The target is a VOC family protein from Chloroflexota.

Target sequence: MREDGMQVKGLTWLGLRTTQFEEMVKFFRDVMGMQPIRDDPEIAGFQLTNGTQLELYRPEEPFHAFFTTGPVVAFWVDDVDAARATMEAAGIEFIGPIQRAGKTRWNHFRAPDGTVFEILSRADEES

Starting nanobody, numbered sequentially along the chain: EVQLVESGGGVVQPGGSLRLSCVASRIDIELRWIAWYRQTPGNQRDWLATINPDGIIYYADSVKGRFTVSRDNAKNTVYLQMNSLRPEDTALYYCRDYINGYWGQGTLVTVSS

Computed backbone of the complex, before any changes:
Amino acid sequence: MREDGMQVKGLTWLGLRTTQFEEMVKFFRDVMGMQPIRDDPEIAGFQLTNGTQLELYRPEEPFHAFFTTGPVVAFWVDDVDAARATMEAAGIEFIGPIQRAGKTRWNHFRAPDGTVFEILSRADEES
Amino acid sequence: EVQLVESGGGVVQPGGSLRLSCVASRIDIELRWIAWYRQTPGNQRDWLATINPDGIIYYADSVKGRFTVSRDNAKNTVYLQMNSLRPEDTALYYCRDYINGYWGQGTLVTVSS
């Protein structure tokens, strides 16, 4: 039982930077049958039936250039701030400051082998 | 429903300036990543700049030094100040909630003598 307030509750998001953006969009849409929910110039997004989202990024997309180790998975945690503190005490390297949008907070990190992952938390919808 | 409405487009001579506005409803723009894009006929929308909730602003190299983003939280508005305009800046300009994918309808900027 973890007593430091960190509990990983599931996988909630997958991001992938790819040099073959158009081919990968067709793959996820046409072969995997995923529902498109986002169609930006540099970003494509898909919704899985369980609520998980998948996003694809072109190399030119300005905020995910460090996605160089394959698909990046977001682990859902209760509190990104607390989780980061615990993980840093364990020697884990975080990439940049905690990001936020509305009640959602997230932060990317490198696992011990250098693989990029993310932790993410949500609060109740903002009134 | 969430809406983003651009305004301030028009016709201007080369070397001139325009200030575009992106007014939001049903969201607090201070908590959002708001981006500006532009689109010429037959092309994809090009990213220009983004402001995040912490007020950090990112610019594409093509507009750095000529375009400036600012935000007025009291008016729930993000601005794009465009200076030293060139004919190649002629485009339909959009704002967008970068994370959640909401687009405005666009405002037309024409740079011609």

All structures and outcomes here are computed predictions, and none has been measured in the laboratory.

Trial 1 makes the swaps D54T and Y98K in the starting nanobody, and the variant ranks far lower. In the parent sequence, CDR2 Asp54 forms a salt bridge with target Arg100, while CDR3 Tyr98 packs against target Ile43 and Phe63 and hydrogen-bonds to Glu61 and Arg38. Threonine lacks the charge and lysine the ring, and no reliable complex is predicted.

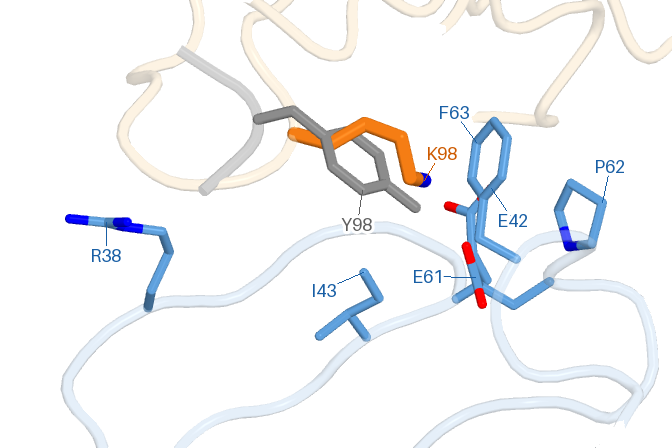
Y98K near target Arg38, Ile43, Glu61 and Phe63, with the old side chain in gray, the new one in orange and target residues in blue. The close-ups each come from a single predicted structure, whose polar contacts are dashed; the description keeps to bonds found in a majority of the models.

Trial 2, with Y58W and I99P, is strongly disfavored by the calculation. CDR2 Tyr58 normally rests on target Phe63, and CDR3 Ile99 lies against target Trp106 while its backbone hydrogen-bonds to Arg38. The variant finds no dependable placement. Proline's constraint on the backbone could be responsible, as could the bulk of tryptophan.

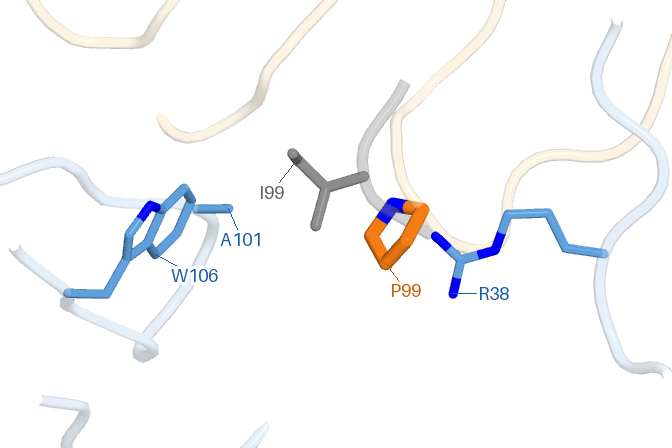
I99P beside target Arg38, Ala101 and Trp106.

Trial 3 pairs R96Q with Y98N and is expected to reduce affinity sharply. The parent's CDR3 Arg96 forms a salt bridge with target Asp40, although it also sits near the positive Arg38. The two neutral amides can replace neither that charge pair nor the aromatic surface of Tyr98, which may be why the binding mode becomes uncertain.

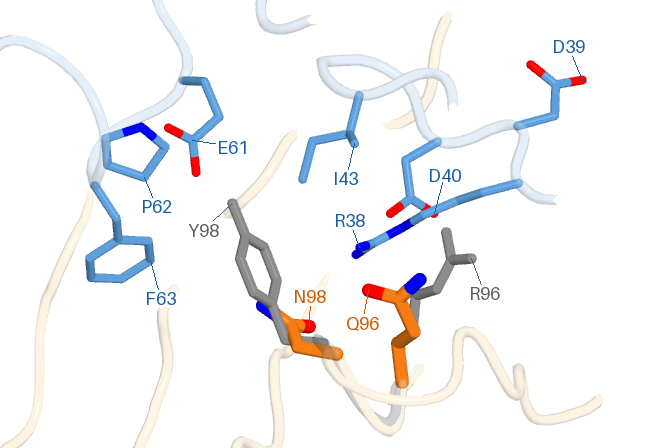
Y98N and R96Q, laid onto the parent's pose, near target Asp40, Ile43, Glu61 and Phe63.

In trial 4, D54S with R96G ranks lower. A complex is still predicted, but neither new residue holds a consistent contact, so the salt bridges to target Arg100 and Asp40 are both gone. Framework Arg45 now leans on target Pro41, apparently too little to compensate.

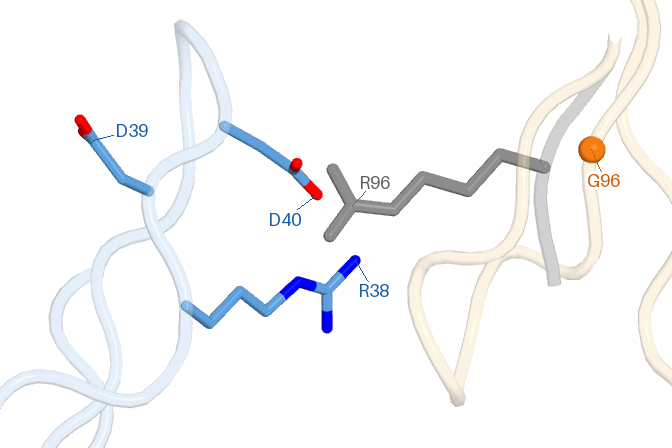
R96G near target Arg38, Asp39 and Asp40.

Trial 5 combines T50D and Y98L, a pair the calculation heavily disfavors. The parent's CDR2 Thr50 and CDR3 Tyr98 both touch target Phe63. Aspartate would bring a charge against that nonpolar ring, and leucine cannot reproduce tyrosine's hydrogen bond to target Glu61. No trustworthy pose emerges to distinguish these explanations.

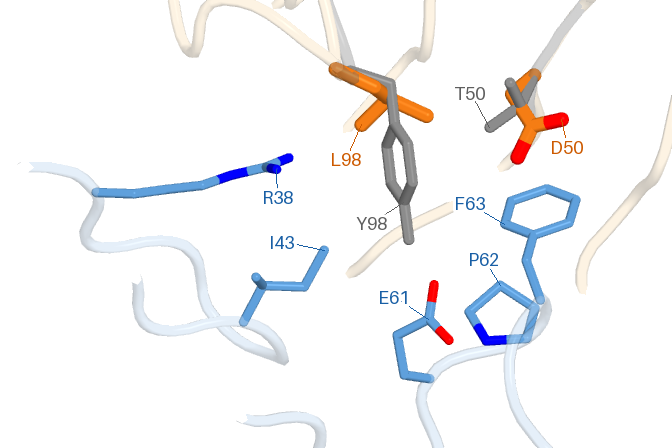
Y98L and T50D, laid onto the parent's pose, near target Ile43, Glu61 and Phe63.

Trial 6 introduces P53A and D54T and ranks much lower. These CDR2 neighbors both engage target Arg100 in the parent sequence, proline by packing and aspartate by charge. Losing a rigid ring and an acid together plausibly loosens the loop's hold, and the variant cannot be placed with confidence.

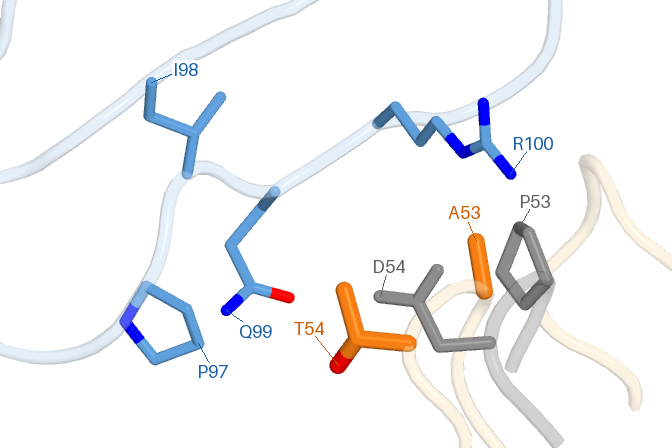
D54T and P53A near target Gln99 and Arg100.

For trial 7, L31F and D54S bring a large predicted drop in affinity, with no reliable pose. CDR1 Leu31 meets target Gly102 through a hydrogen bond between backbones, so a larger hydrophobic side chain has no obvious role. Ser54 forfeits the charge pair with target Arg100, but a complex survived that swap in trial 4, suggesting that Phe31 also contributes.

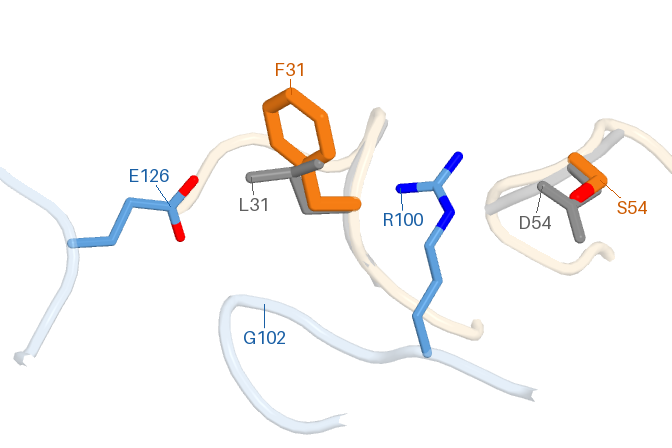
L31F and D54S, laid onto the parent's pose, near target Arg100 and Gly102.

P53M and D54S, in trial 8, likewise rank far below the parent sequence. Flexible methionine replaces the proline that rests on target Arg100, and serine removes the neighboring negative charge. The binding mode is again unresolved, consistent with CDR2 needing its original shape, its charge or both.

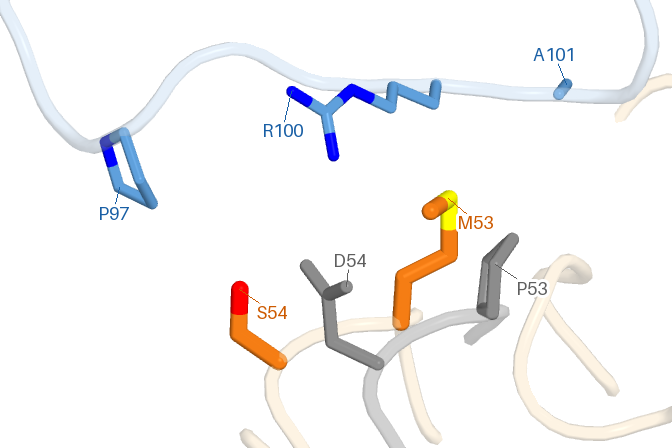
P53M and D54S near target Pro97, Arg100 and Ala101.

Trial 9 makes R32Y and I99F, which are expected to enhance affinity. CDR1 Arg32 had no persistent partner, whereas Tyr32 lies against target Gly102, whose lack of a side chain can leave room for a flat ring. The binder's Phe99 keeps isoleucine's contacts with target Arg38 and Trp106. Framework Trp103 gains a hydrogen bond to the backbone of target Asp39, while the binder's Arg96 packs less closely on Asp40. Neither swap can be credited alone, and both enter the parent sequence.

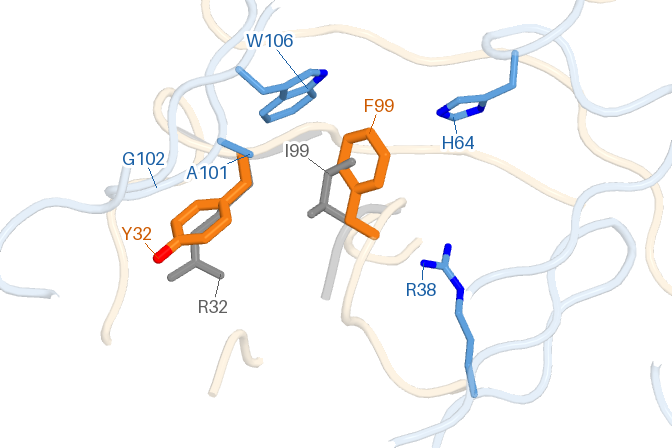
I99F and R32Y with target Arg38, Gly102 and Trp106.

Trial 10 adds L31D and Y58K, and the calculation favors the result. CDR1 Asp31 preserves the backbone bond to target Gly102 and adds a salt bridge to Arg100, which is now held from both CDR1 and CDR2. The binder's Lys58 still packs on target Phe63, and also reaches Pro62 and hydrogen-bonds to its backbone. Elsewhere in the binder, Tyr37 and Trp47 settle against target Glu42 and Phe99 against His64, while Trp103 loses its contacts and Pro53 loses a backbone bond to target Arg100. The new polar interactions may outweigh these losses, and both swaps are carried forward.

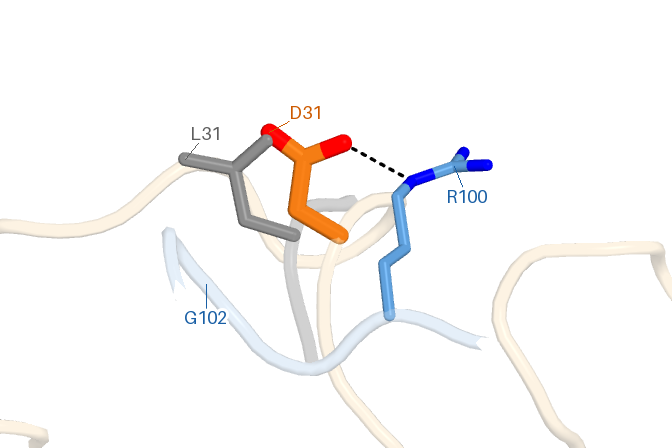
L31D with target Arg100 and Gly102.

With Y32F and Y98D, trial 11 ranks far lower than this new parent sequence. The binder's Phe32 retains contact with target Gly102 and extends to Ala101, so Asp98 is the likelier cause. It forms a salt bridge with target Arg38 but approaches the negative Asp40 and gives up tyrosine's contacts with Glu42, Ile43, Glu61 and Phe63. Framework Tyr37 also disengages from target Glu42. A new charge pair seems a poor exchange for a well-seated ring.

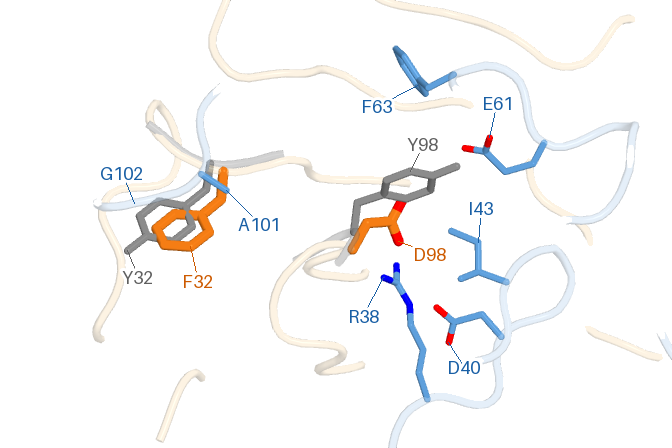
Y98D and Y32F near target Arg38, Asp40, Phe63 and Gly102.

Trial 12, carrying D31T and Y32K, is predicted to weaken binding greatly. In CDR1, Thr31 keeps the backbone bond to target Gly102 but loses the salt bridge to Arg100, and Lys32 finds no lasting contact. The binder's Phe99 also leaves target His64. The result supports an acid and a ring in this loop without showing which matters more.

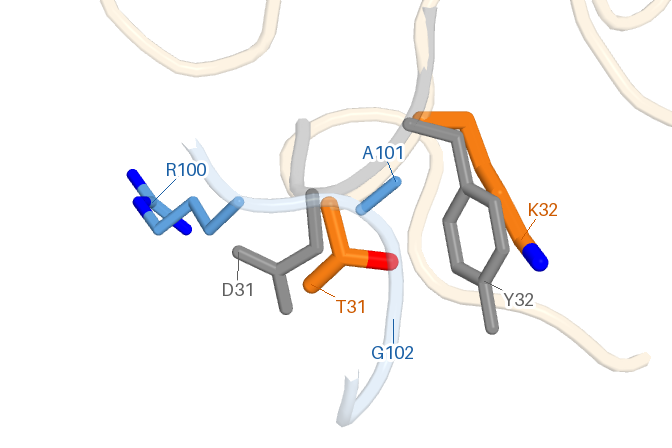
D31T and Y32K near target Arg100, Ala101 and Gly102.

F99I and G101D leave the ranking essentially unchanged in trial 13, and the parent sequence is retained. CDR3 Ile99 stays on target Trp106 and touches Ala101, but loses the His64 contact and the backbone bond to Arg38. The binder's Asp101 only grazes target Ile37. Since returning to isoleucine appears to cost little, Tyr32 may account for more of the gain in trial 9.

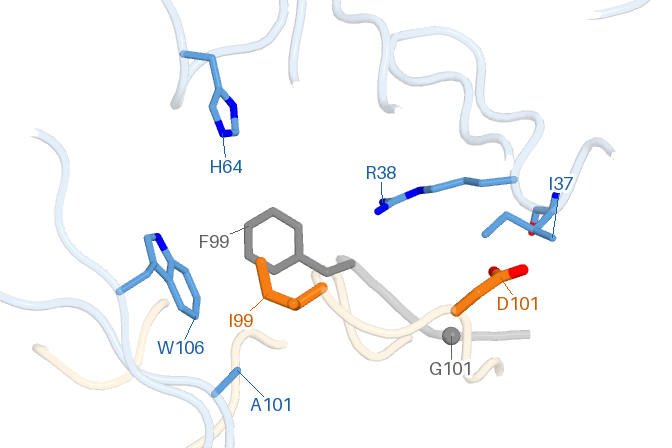
F99I and G101D near target Ile37, Arg38, Ala101 and Trp106.

Trial 14 tests P53K and Y98P, which are strongly disfavored. Lysine would place a positive charge beside target Arg100, while proline removes the CDR3 ring that spans target Glu42, Ile43, Glu61 and Phe63. Either could explain why no convincing complex is predicted.

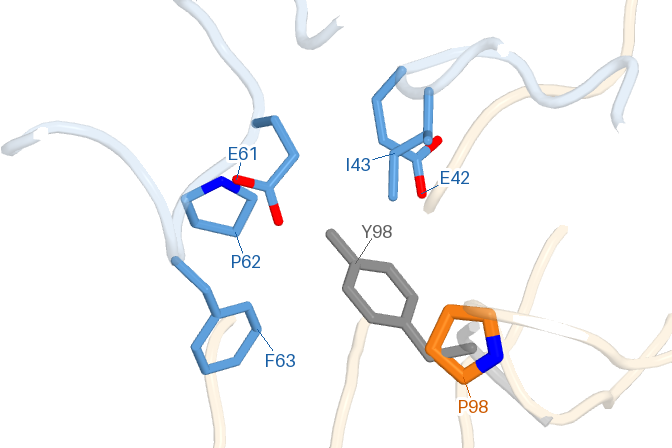
Y98P, laid onto the parent's pose, near target Glu42, Ile43, Glu61 and Phe63.

In trial 15, T50N and P53G rank much lower. Within CDR2, Asn50 still touches target Phe63, Gly53 trades packing on target Arg100 for a backbone hydrogen bond, and Asn52 gains a bond to target Gln99. The binder's Trp47 and Phe99 lose target Glu42 and His64, respectively. These modest shifts do not readily explain so large a drop, though glycine may make the loop too flexible.

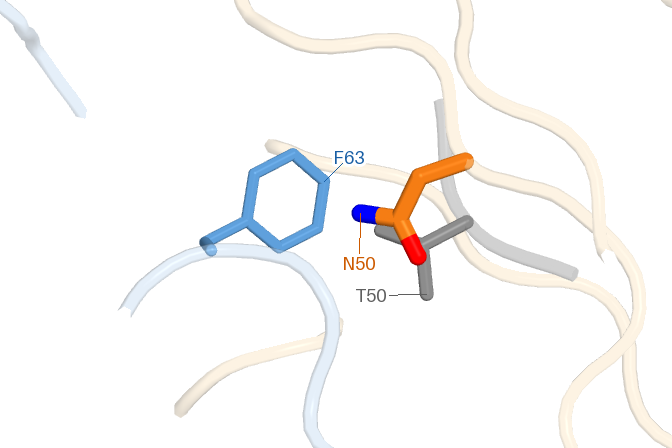
T50N beside target Phe63.

Trial 16 makes P53I and D54N and is expected to reduce affinity. The binder's Ile53 still packs on target Arg100, but Asn54 hydrogen-bonds to target Gln99 in place of the salt bridge, and the binder's Phe99 shifts from target His64 to Ala101. Asparagine closely resembles aspartate in shape, which points to the lost charge, although Ile53 may share the cost.

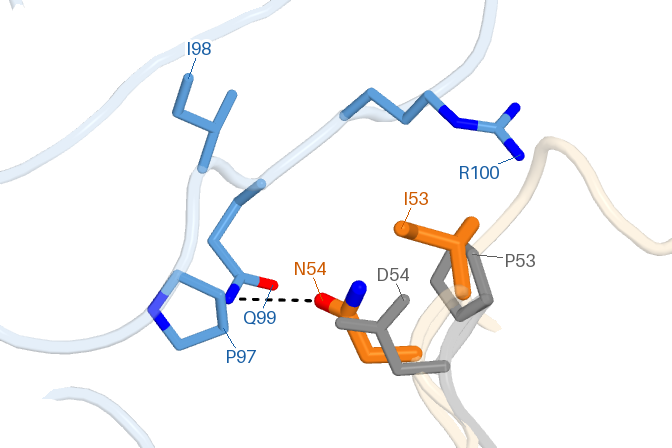
D54N and P53I near target Gln99 and Arg100.

Trial 17 couples P53I with R96N, and the ranking falls steeply. The binder's Ile53 again rests on target Arg100, while Asn96 loses the salt bridge to target Asp40 and only brushes Arg38. Binder Tyr37 releases target Glu42 and binder Trp33 releases Gln99, despite a new backbone bond from binder Asp97 to target Arg38. Arg96 may therefore help seat the wider interface, even with a like charge nearby.

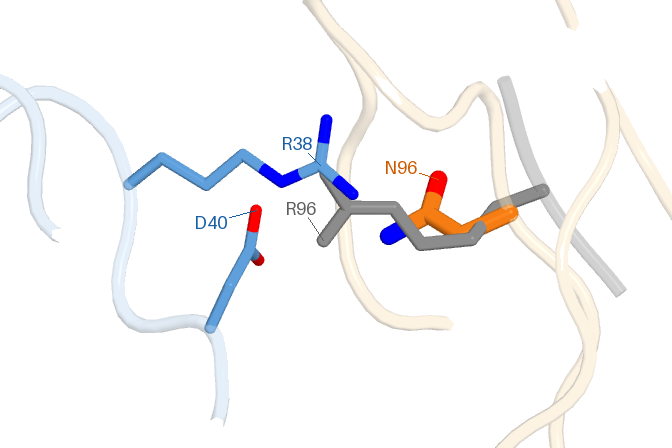
R96N near target Arg38 and Asp40.

For K58E and F99M, in trial 18, the calculation shows no clear preference, so neither is adopted. CDR2 Glu58 loses the hydrogen bond to target Pro62 but still packs on Pro62 and Phe63, suggesting that packing matters more than charge here. CDR3 Met99 gives up target His64 while keeping Trp106 and the backbone bond to Arg38, as might suit a site that accepts varied hydrophobic side chains.

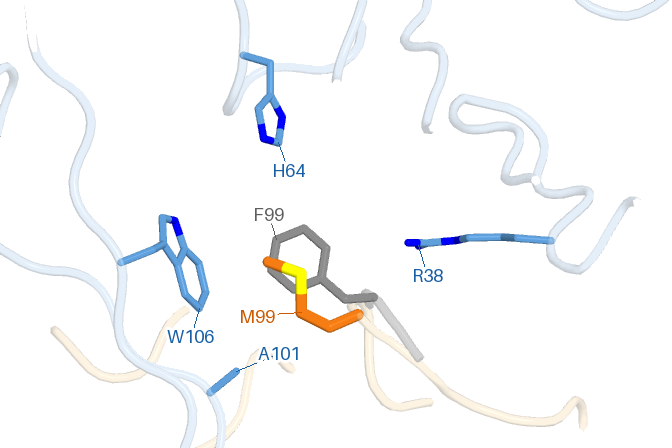
F99M with target Arg38, His64 and Trp106.

Trial 19, with N52T and K58I, ranks about level with the parent sequence, which is kept. In CDR2, Thr52 exchanges a marginal contact with target Gln99 for packing on Phe63, and Ile58 covers target Pro62 and Phe63 without lysine's hydrogen bond. Framework Trp103 regains target Pro41, while binder Tyr37 and Phe99 lose target Glu42 and His64. These gains and losses may offset one another.

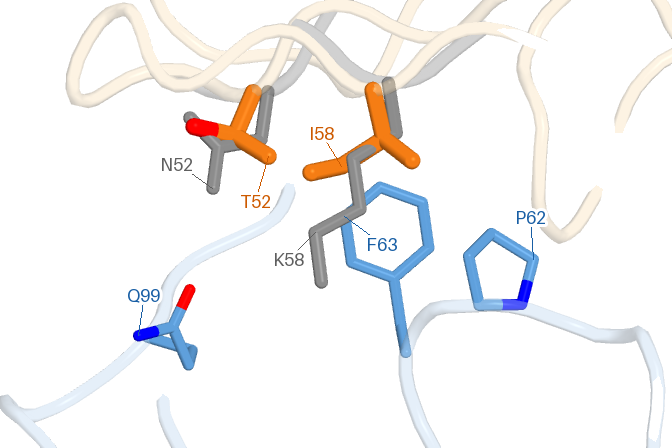
K58I and N52T near target Pro62, Phe63 and Gln99.

The best design overall comes from trial 10 and carries L31D, R32Y, Y58K and I99F. It ranks far higher than the starting nanobody, and its interface is predicted with confidence.

Final sequence: EVQLVESGGGVVQPGGSLRLSCVASRIDIEDYWIAWYRQTPGNQRDWLATINPDGIIKYADSVKGRFTVSRDNAKNTVYLQMNSLRPEDTALYYCRDYFNGYWGQGTLVTVSS

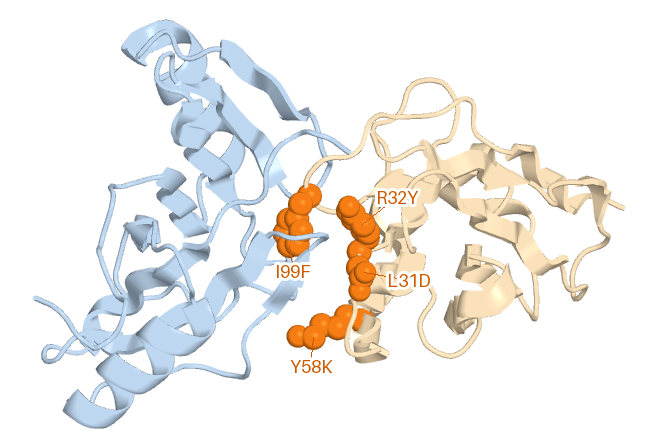
The whole final complex, with the target in pale blue, the binder in pale orange and side chains that differ from the start as orange spheres.

Against this target, the predictions favor a binder with acids at positions 31 and 54 to hold target Arg100, and arginine at 96 to pair with target Asp40. They favor tyrosine at 98, where it covers target Ile43 and Phe63 and hydrogen-bonds to Glu61, and an aromatic ring at 32 against target Gly102. The binder's Pro53 and Thr50 are best retained, on target Arg100 and Phe63 respectively. Binder Trp33, spanning target Phe63 and Trp106, and framework Tyr37 and Trp47, around target Glu42, also carry the modelled interface but were never varied.

Two binder positions appear more permissive. Position 99 accepts phenylalanine, isoleucine or methionine against target Trp106, and position 58 accepts lysine, glutamate or isoleucine against target Pro62 and Phe63. The calculation disfavors variants that neutralize Asp54 or Arg96, replace Tyr98 with a nonaromatic residue, alter Pro53 or Thr50, or put proline at 98 or 99. Because every trial combines two swaps, these preferences for single positions remain inferences.